Biochemist: The target is a type II secretion system F family protein from Gammaproteobacteria: MAAFEYKALDAKGRHKKGVIEGDNARQVRQRLKEQSLVPMEVVETQVKAARSRSQGFAFKRGISTPDLALITRQLATLVQSGMPLEECLRAVAEQSEKPRIRTMLVAVRAKVTEGYTLSDSLGDYPHVFDELFRSMVAAGGK

The starting minibinder is: MSKKLSRKERVELLLFYLELAKQLYRRKYERLKRSGGASSKEFKELFEKYRKVAAEIRKKIKQ

A model of the two together, with the target as the first chain:
């Protein structure tokens, strides 16, 4: 049994959102239909744990190699242009189409602006930025 | 890093790692140079850190 965030329309076309339990997204969509709601979006979540602890826990999975290659290339290009490092992170995050990547990069940038090194800040996401990546950043960055 | 990716995808990623490492090194080098107070020891240490990481990345590319 898992928790799912949903967005749906009621019979009068009003938007409804909330959290509902189910075994999978298909079952959750069916339950919403049984409540006379038209499901628009159903996403699995652990609402209390995710809100209370860390988004880093939600990122136990890495990102795809093409996605990591893209953000790495984009970051290298911006650093080459002379842009301050936190601005580079902001720009890559703003260009990211995937919310998971954007949220991660925003969090990394926030720690950098607070005074943490980039290497330490990336350490919150070790399943994305492995030891080699973080060593590379530590050797060349602040 | 996943070893189940195609070799081409893995090598491409590592080449971008090299490029980022190079640009971060250049950035730090220029900042030390502009500060005017950096010793030759600091420049050598910066280069050696970069050289070791770059060599490690190149080694993985050849695997």
């Amino acid at each position: 049994m898992a928790a799912f965030e949903y967005k749906a329309l009621d019979a009068k076309g009003r938007h409804k959102k909330g959290v509902i339990e189910g075994d999978n997204a298909r079952q959750v969509r069916q339950r919403l239909k049984e409540q006379s709601l038209v499901p628009m979006e159903v996403v699995e979540t652990q609402v209390k744990a995710a809100r209370s602890r860390s988004q880093g826990f939600a990122f136990k999975r890495g990102i795809s190699t093409p996605d990591l290659a893209l953000i790495t290339r984009q970051l290298a290009t911006l650093v080459q242009s002379g842009m301050p490092l936190e601005e580079c992170l902001r720009a890559v995050a703003e260009q990211s189409e995937k919310p998971r990547i954007r949220t991660m990069l925003v969090a990394v940038r926030a720690k950098v602006t607070e005074g943490y090194t980039l290497s330490d800040s990336l350490g919150d996401y070790p399943h994305v930025f492995d030891e080699l990546f973080r060593s590379m950043v530590a050797a060349g960055g602040k | 890093m996943s070893k189940k990716l195609s070799r081409k995808e893995r090598v491409e990623l590592l080449l971008f790692y090299l490029e980022l490492a190079k640009q971060l090194y250049r950035r730090k080098y220029e900042r030390l140079k502009r500060s005017g107070g950096a010793s030759s020891k600091e420049f050598k240490e910066l280069f050696e850190k970069y050289r070791k990481v770059a060599a490690e990345i190149r080694k993985k590319i050849k695997q």

Structural biologist: All structures and outcomes here are computed rather than measured, so real binding may differ.

Biochemist: What are L5Q and V53E likely to do to binding?

Structural biologist: Likely diminish it greatly. In the starting binder, Leu5 rests on the target's Thr65, and Val53 on its Ser135 and Met136. The candidate has no reliable placement, perhaps because both changes put polar groups where hydrocarbon meets the target. The start remains the current lead.

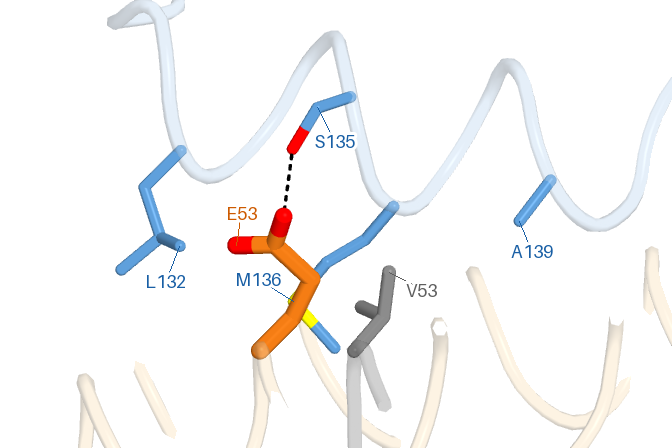
V53E near target Leu132, Ser135, Met136 and Ala139, with the old side chain gray, the new one orange and the target's residues blue. In every panel, a dashed line is a polar contact in that particular model; the discussion ignores those that don't recur across predictions.

Biochemist: In what direction, if any, would S2N and K28L move binding?

Structural biologist: Sharply downward, by prediction, with no dependable pose. The binder's Ser2 has no lasting contact and its Lys28 only grazes target Gly140, so the contacts don't explain this.

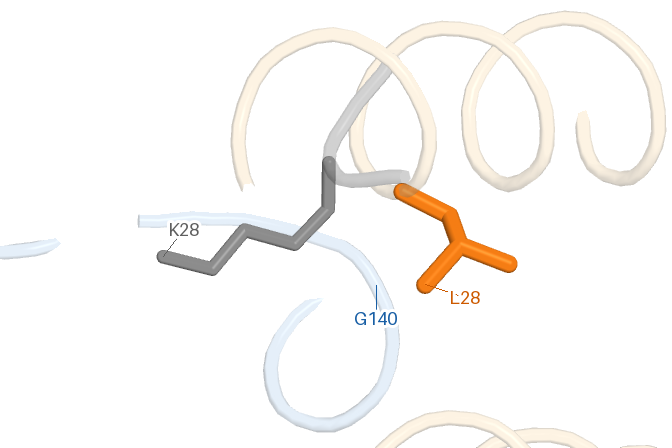
K28L near target Gly140, with the variant laid onto the earlier pose.

Biochemist: Are L15E and Y25F likely to make the binder stickier?

Structural biologist: No, likely less sticky. Binder position 15 stays off the target, and position 25 brushes target Gly140 with either ring. The cause is unclear.

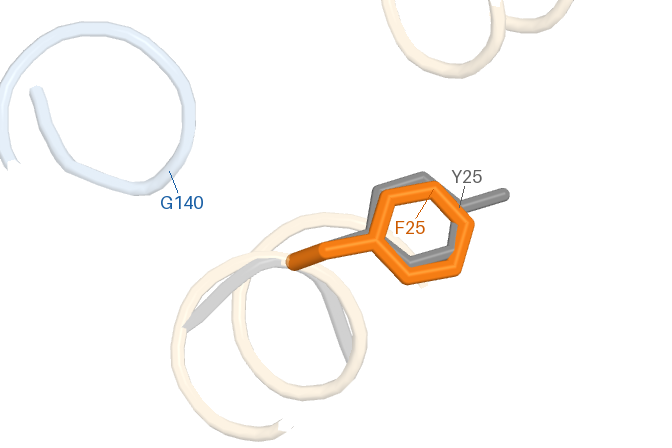
Y25F beside target Gly140.

Biochemist: Would L13K, V53R, E56M and K60N make it a weaker binder?

Structural biologist: Yes, much weaker in the prediction, with no convincing pose. In the current lead, Leu13 sits against the target's Thr65, Leu68 and Ala69, Val53 meets its Met136, and Glu56 and Lys60 lie on its Leu132. Charges at 13 and 53 plausibly suit those largely nonpolar surfaces poorly.

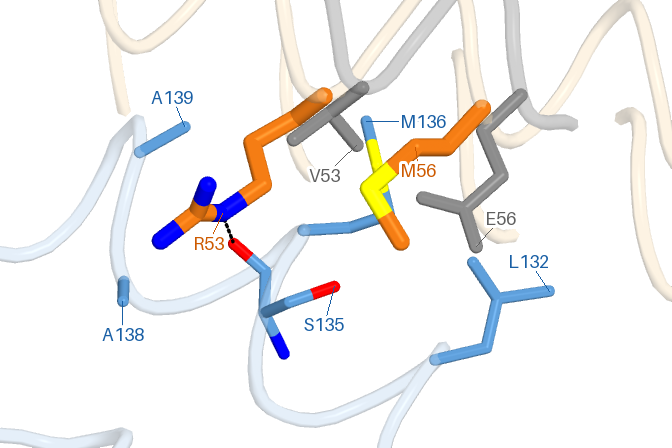
V53R and E56M near target Leu132, Ser135, Met136 and Ala139.

Biochemist: How would L5M and F16A change the interaction?

Structural biologist: They are predicted to strengthen it, so this becomes the current lead. The binder's Met5 keeps the contact with target Thr65, and Ala16 meets the target's Ala69, Thr72 and Arg73, just as phenylalanine does. A methyl group may fit more comfortably against that helix, but either change could be responsible.

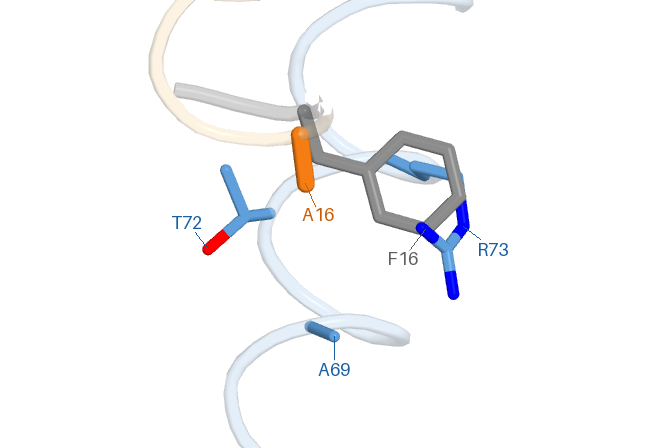
F16A facing target Ala69, Thr72 and Arg73.

Biochemist: What are E12K, Y17L, L20I and K28E likely to do?

Structural biologist: Likely diminish binding severely, and the binder sits differently. Its position 17 leaves the target's Leu132, Phe133 and Met136 for Thr72, Leu75, Ala76 and Val79, while Ile20 loses target Leu75 and Ala76. Binder position 12 trades a backbone-mediated hydrogen bond with target Arg73 for contact with Gly140, and position 28 moves from target Gly140 and Gly141 to Pro66. Reshaping the nonpolar face while reversing charges may undo the original fit.

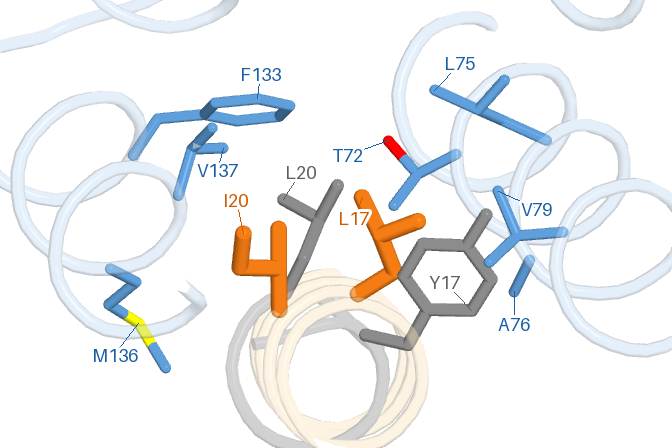
Y17L and L20I near target Thr72, Leu75, Phe133 and Met136, with the old binder laid onto the new pose.

Biochemist: Which way, if any, would L24A and L46F move binding?

Structural biologist: Steeply downward, the prediction says. The binder's Leu24 nestles against the target's Val79 and Val137, whereas alanine hardly reaches the surface. Position 46 only skims target Ala139 either way, and binder Lys49 loses its hold there. Despite a new hydrogen bond from binder Arg27 to the target's Met83 backbone, I suspect the lost hydrophobic bulk at 24 is costly.

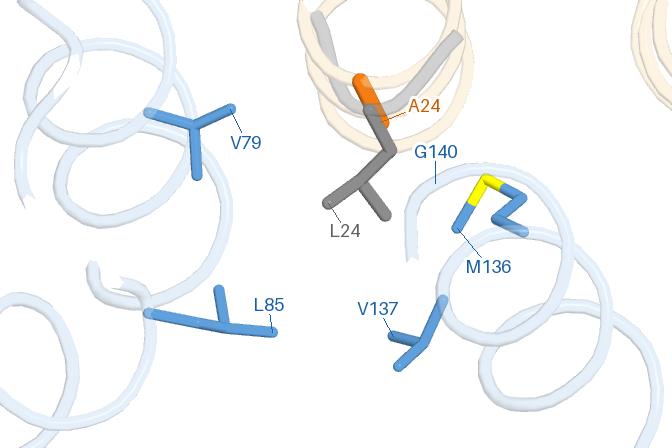
L24A near target Val79, Met136, Val137 and Gly140.

Biochemist: Are M1P, L14Y, V53I and E56M likely to make it stickier?

Structural biologist: Yes, likely stickier, and all are carried into the current lead. The binder's Ile53 stays on target Met136 and its Met56 on target Leu132, where a nonpolar chain may suit better than glutamate. Pro1 makes no stable contact, and Tyr14 just grazes the target. Binder Tyr17 gains a hydrogen bond to target Asp130, and Lys28 one to the target's Val137 backbone. Binder Leu24 shifts from target Val79 to Met136, and Lys60 leaves target Leu132. No single change can take the credit.

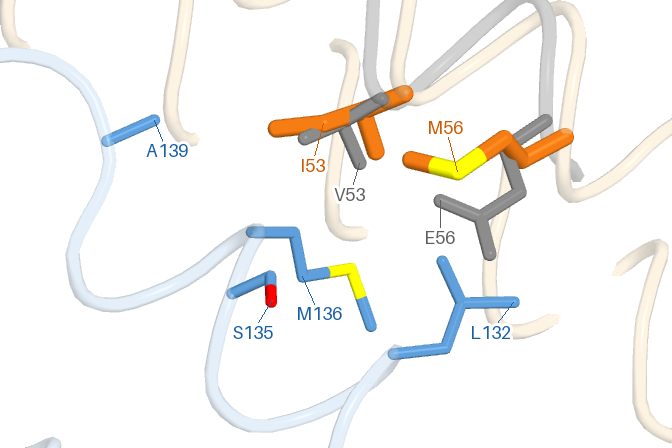
V53I and E56M beside target Leu132, Ser135, Met136 and Ala139.

Biochemist: I wonder whether L13Y, A16K, Y17F and L46F make it a weaker binder.

Structural biologist: Yes, far weaker by prediction, with no trustworthy placement. Phenylalanine at binder position 17 lacks the hydroxyl that bonds to target Asp130. Tyr13 and Lys16 may also fit badly around target Ala69, where leucine and alanine sit in the current lead. Position 46 is peripheral.

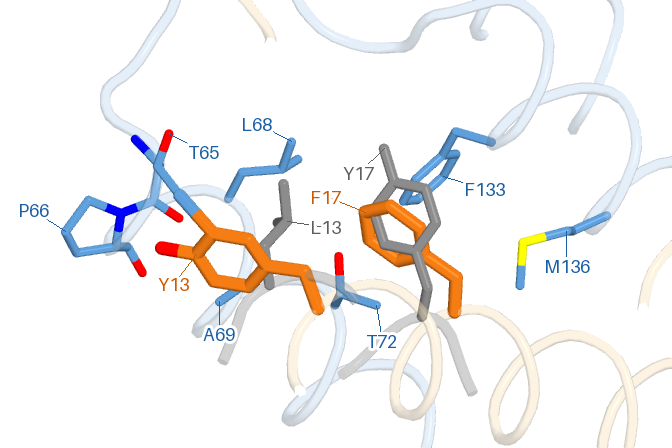
Y17F and L13Y near target Thr65, Leu68, Ala69, Phe133 and Met136.

Biochemist: How would E9D, Y14F, L20V and I53T change the interaction?

Structural biologist: They would likely weaken it greatly. The binder's Leu20 spans the target's Thr72, Leu75, Ala76, Phe133 and Met136, but the shorter valine misses Leu75 and Phe133. Binder Thr53 brings a hydroxyl to target Met136, Asp9 keeps target Thr65 and Pro66, and Phe14 settles on target Leu132. Poorer filling of the hydrophobic groove is a plausible cause.

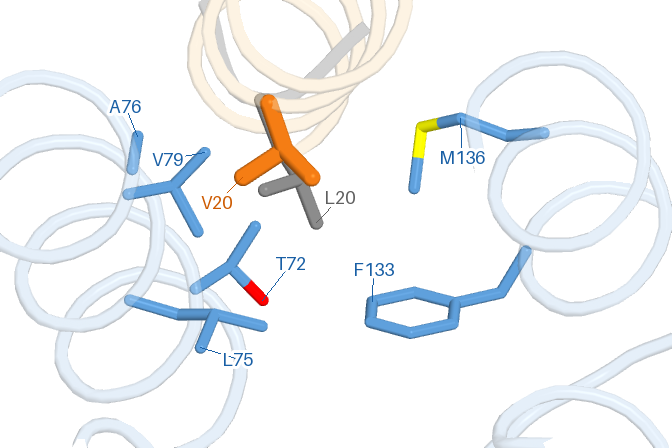
L20V among target Thr72, Leu75, Ala76, Phe133 and Met136.

Biochemist: What are Y25F and K28L likely to do together?

Structural biologist: Likely next to nothing, so the current lead stands. The binder's Leu28 cannot make lysine's hydrogen bonds to the target's Val137 and Ala139 backbone, but Phe25 now lies on target Ala139 and Gly140, which may compensate. Evidently K28L isn't always damaging in these predictions.

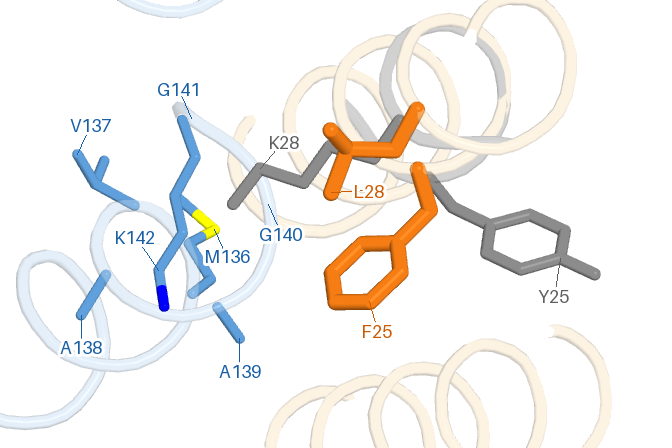
K28L and Y25F beside target Val137, Ala139 and Gly140.

Biochemist: In what direction would Y25F and G37K move binding?

Structural biologist: Neither; predicted binding stays about put. Binder Phe25 again reaches target Ala139 and Gly140, while Lys28 loses its bond to the target's Val137 backbone. Position 37, in a binder loop, stays clear of the target. Neither change is kept.

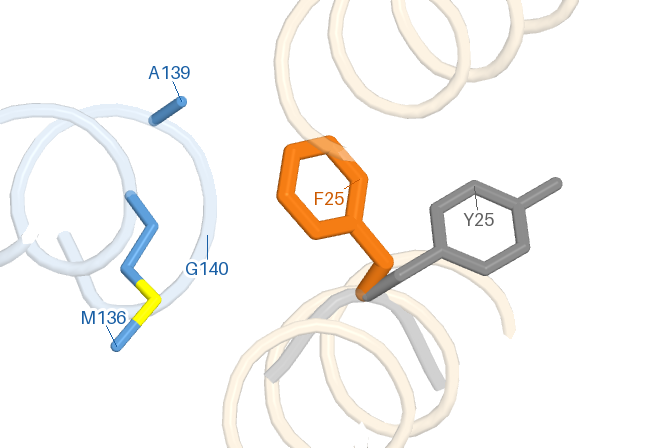
Y25F near target Met136, Ala139 and Gly140.

Biochemist: Are K28R and I53V likely to make it stickier?

Structural biologist: No, likely about unchanged. Binder Arg28 touches target Gly140 without lysine's backbone bonds, and binder Tyr50 loses its bond to the target's Met136 backbone, so those bonds seem dispensable. Val53 still covers target Met136, suggesting either branched hydrocarbon serves. The current lead stays.

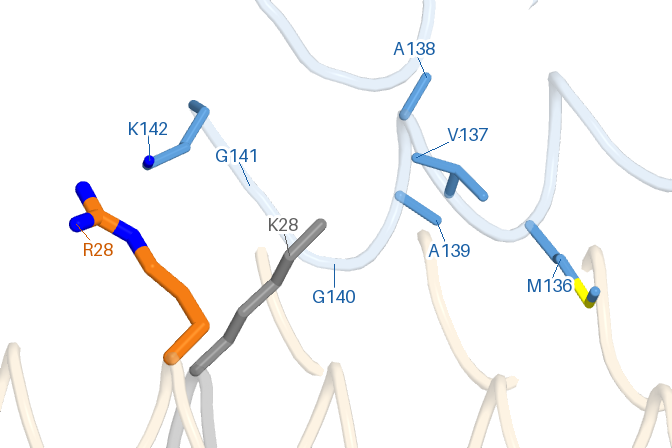
K28R beside target Val137, Ala139 and Gly140.

Biochemist: Might E12R, L13Y, L20P and A21L make it a weaker binder?

Structural biologist: Yes, it is predicted to be much weaker, with no settled pose. Proline removes the binder's central Leu20 and probably distorts its first helix. Larger residues at 13 and 21 may crowd target Ala69 and Met136, respectively, and Arg12 could repel target Arg73.

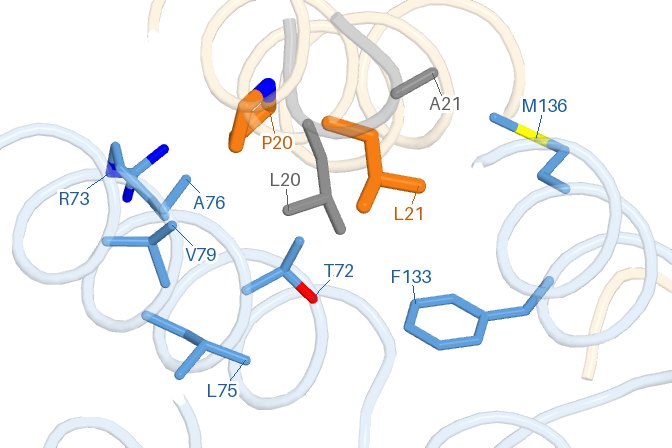
L20P and A21L near target Thr72, Leu75, Ala76, Phe133 and Met136.

Biochemist: How would Y17V and K49P change the interaction?

Structural biologist: They are expected to weaken it markedly. Binder Val17 keeps the target's Phe133 and Met136 but loses Leu132 and the Asp130 hydrogen bond. Binder Leu20 also slips off target Phe133 and Met136. Position 49 hardly meets the target, though proline could disturb the binder's second helix, so either change may contribute.

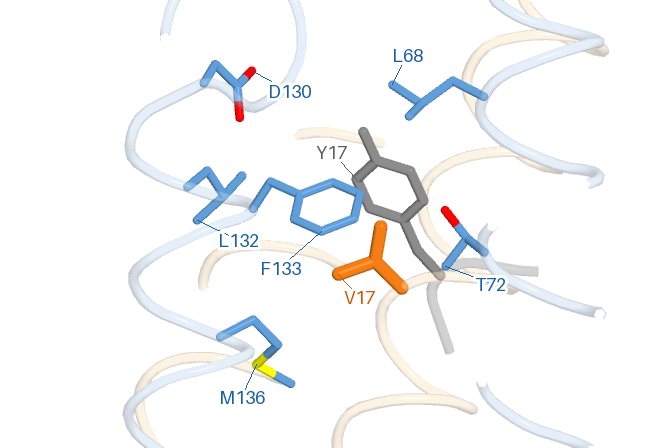
Y17V near target Asp130, Leu132, Phe133 and Met136.

Biochemist: What are E19D, L20R, K49A and I53Q likely to do?

Structural biologist: Likely diminish binding drastically, leaving no credible pose. Binder Arg20 would bury a charge in the hydrophobic groove, and Gln53 would put an amide on target Met136. Those seem likelier causes than shortening binder Glu19, on target Ala76, or trimming the peripheral Lys49.

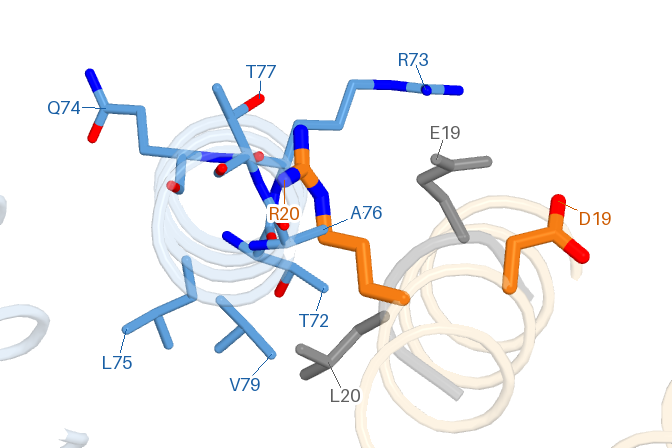
L20R and E19D near target Thr72, Leu75, Ala76 and Val79, with the variant laid onto the earlier pose.

Biochemist: Which way would E9H, L15W, Q23W and I57W move binding?

Structural biologist: Far downward, by prediction. Binder His9 keeps target Thr65 and Pro66, Trp23 keeps target Ala76, Val79 and Gln80, and Trp57 adds target Met136 to Leu132. Trp15 makes no lasting contact. However, binder Tyr17 loses target Asp130 and Leu132, so the bulky rings may be nudging it out of place.

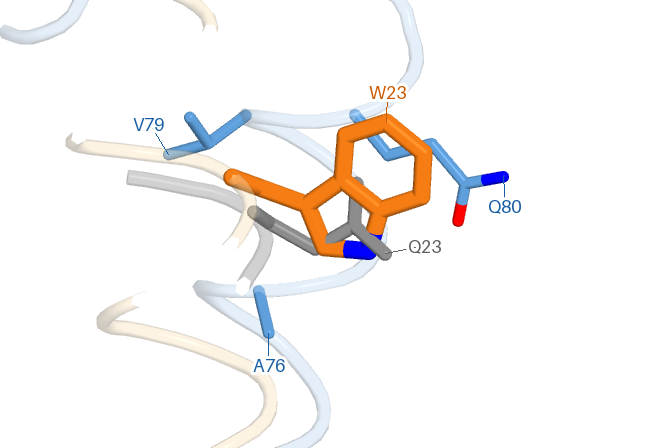
Q23W against target Ala76, Val79 and Gln80.

Biochemist: Are R27Y and M56Y likely to make it stickier?

Structural biologist: No, likely much the same, so neither is kept. Binder Tyr27 holds target Val79 but loses Leu85, and Tyr56 rests on target Leu132 as methionine does. These positions seem to have room for a ring.

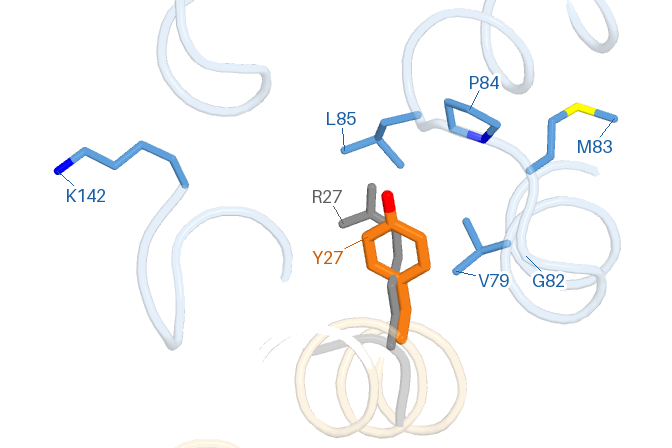
R27Y near target Val79 and Leu85.

Biochemist: Which design comes out best overall?

Structural biologist: The one carrying M1P, L5M, L14Y, F16A, V53I and E56M, which has a confidently modelled interface and is predicted to bind better than the start: PSKKMSRKERVELYLAYLELAKQLYRRKYERLKRSGGASSKEFKELFEKYRKIAAMIRKKIKQ

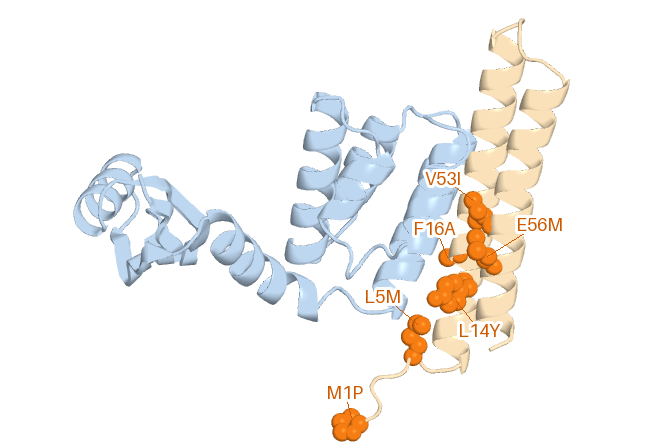
The final complex, with the target pale blue, the binder pale orange and the side chains that differ from the start as orange spheres.

Biochemist: So what does this target want from a binder?

Structural biologist: The predictions favor a hydrophobic helical face, though the changes come in groups, so individual roles are inferred. On the binder's first helix, Leu20 fills the groove between the target's Leu75 and Phe133, with Leu13 on target Leu68 and Leu24 on target Met136 and Val137. Binder Tyr17 offers a ring to target Leu132, Phe133 and Met136, and a hydroxyl to Asp130. Alanine suits binder positions 16 and 21, and methionine suits 5.

On the second helix, the predictions favor valine or isoleucine at 53, over target Met136, and methionine or tyrosine at 56 with isoleucine at 57, over target Leu132. Binder positions 25, 27 and 28 allow some variety. They disfavor charges at 13, 20 or 53, smaller residues at 17, 20 or 24, prolines within the helices, and several tryptophans added at once.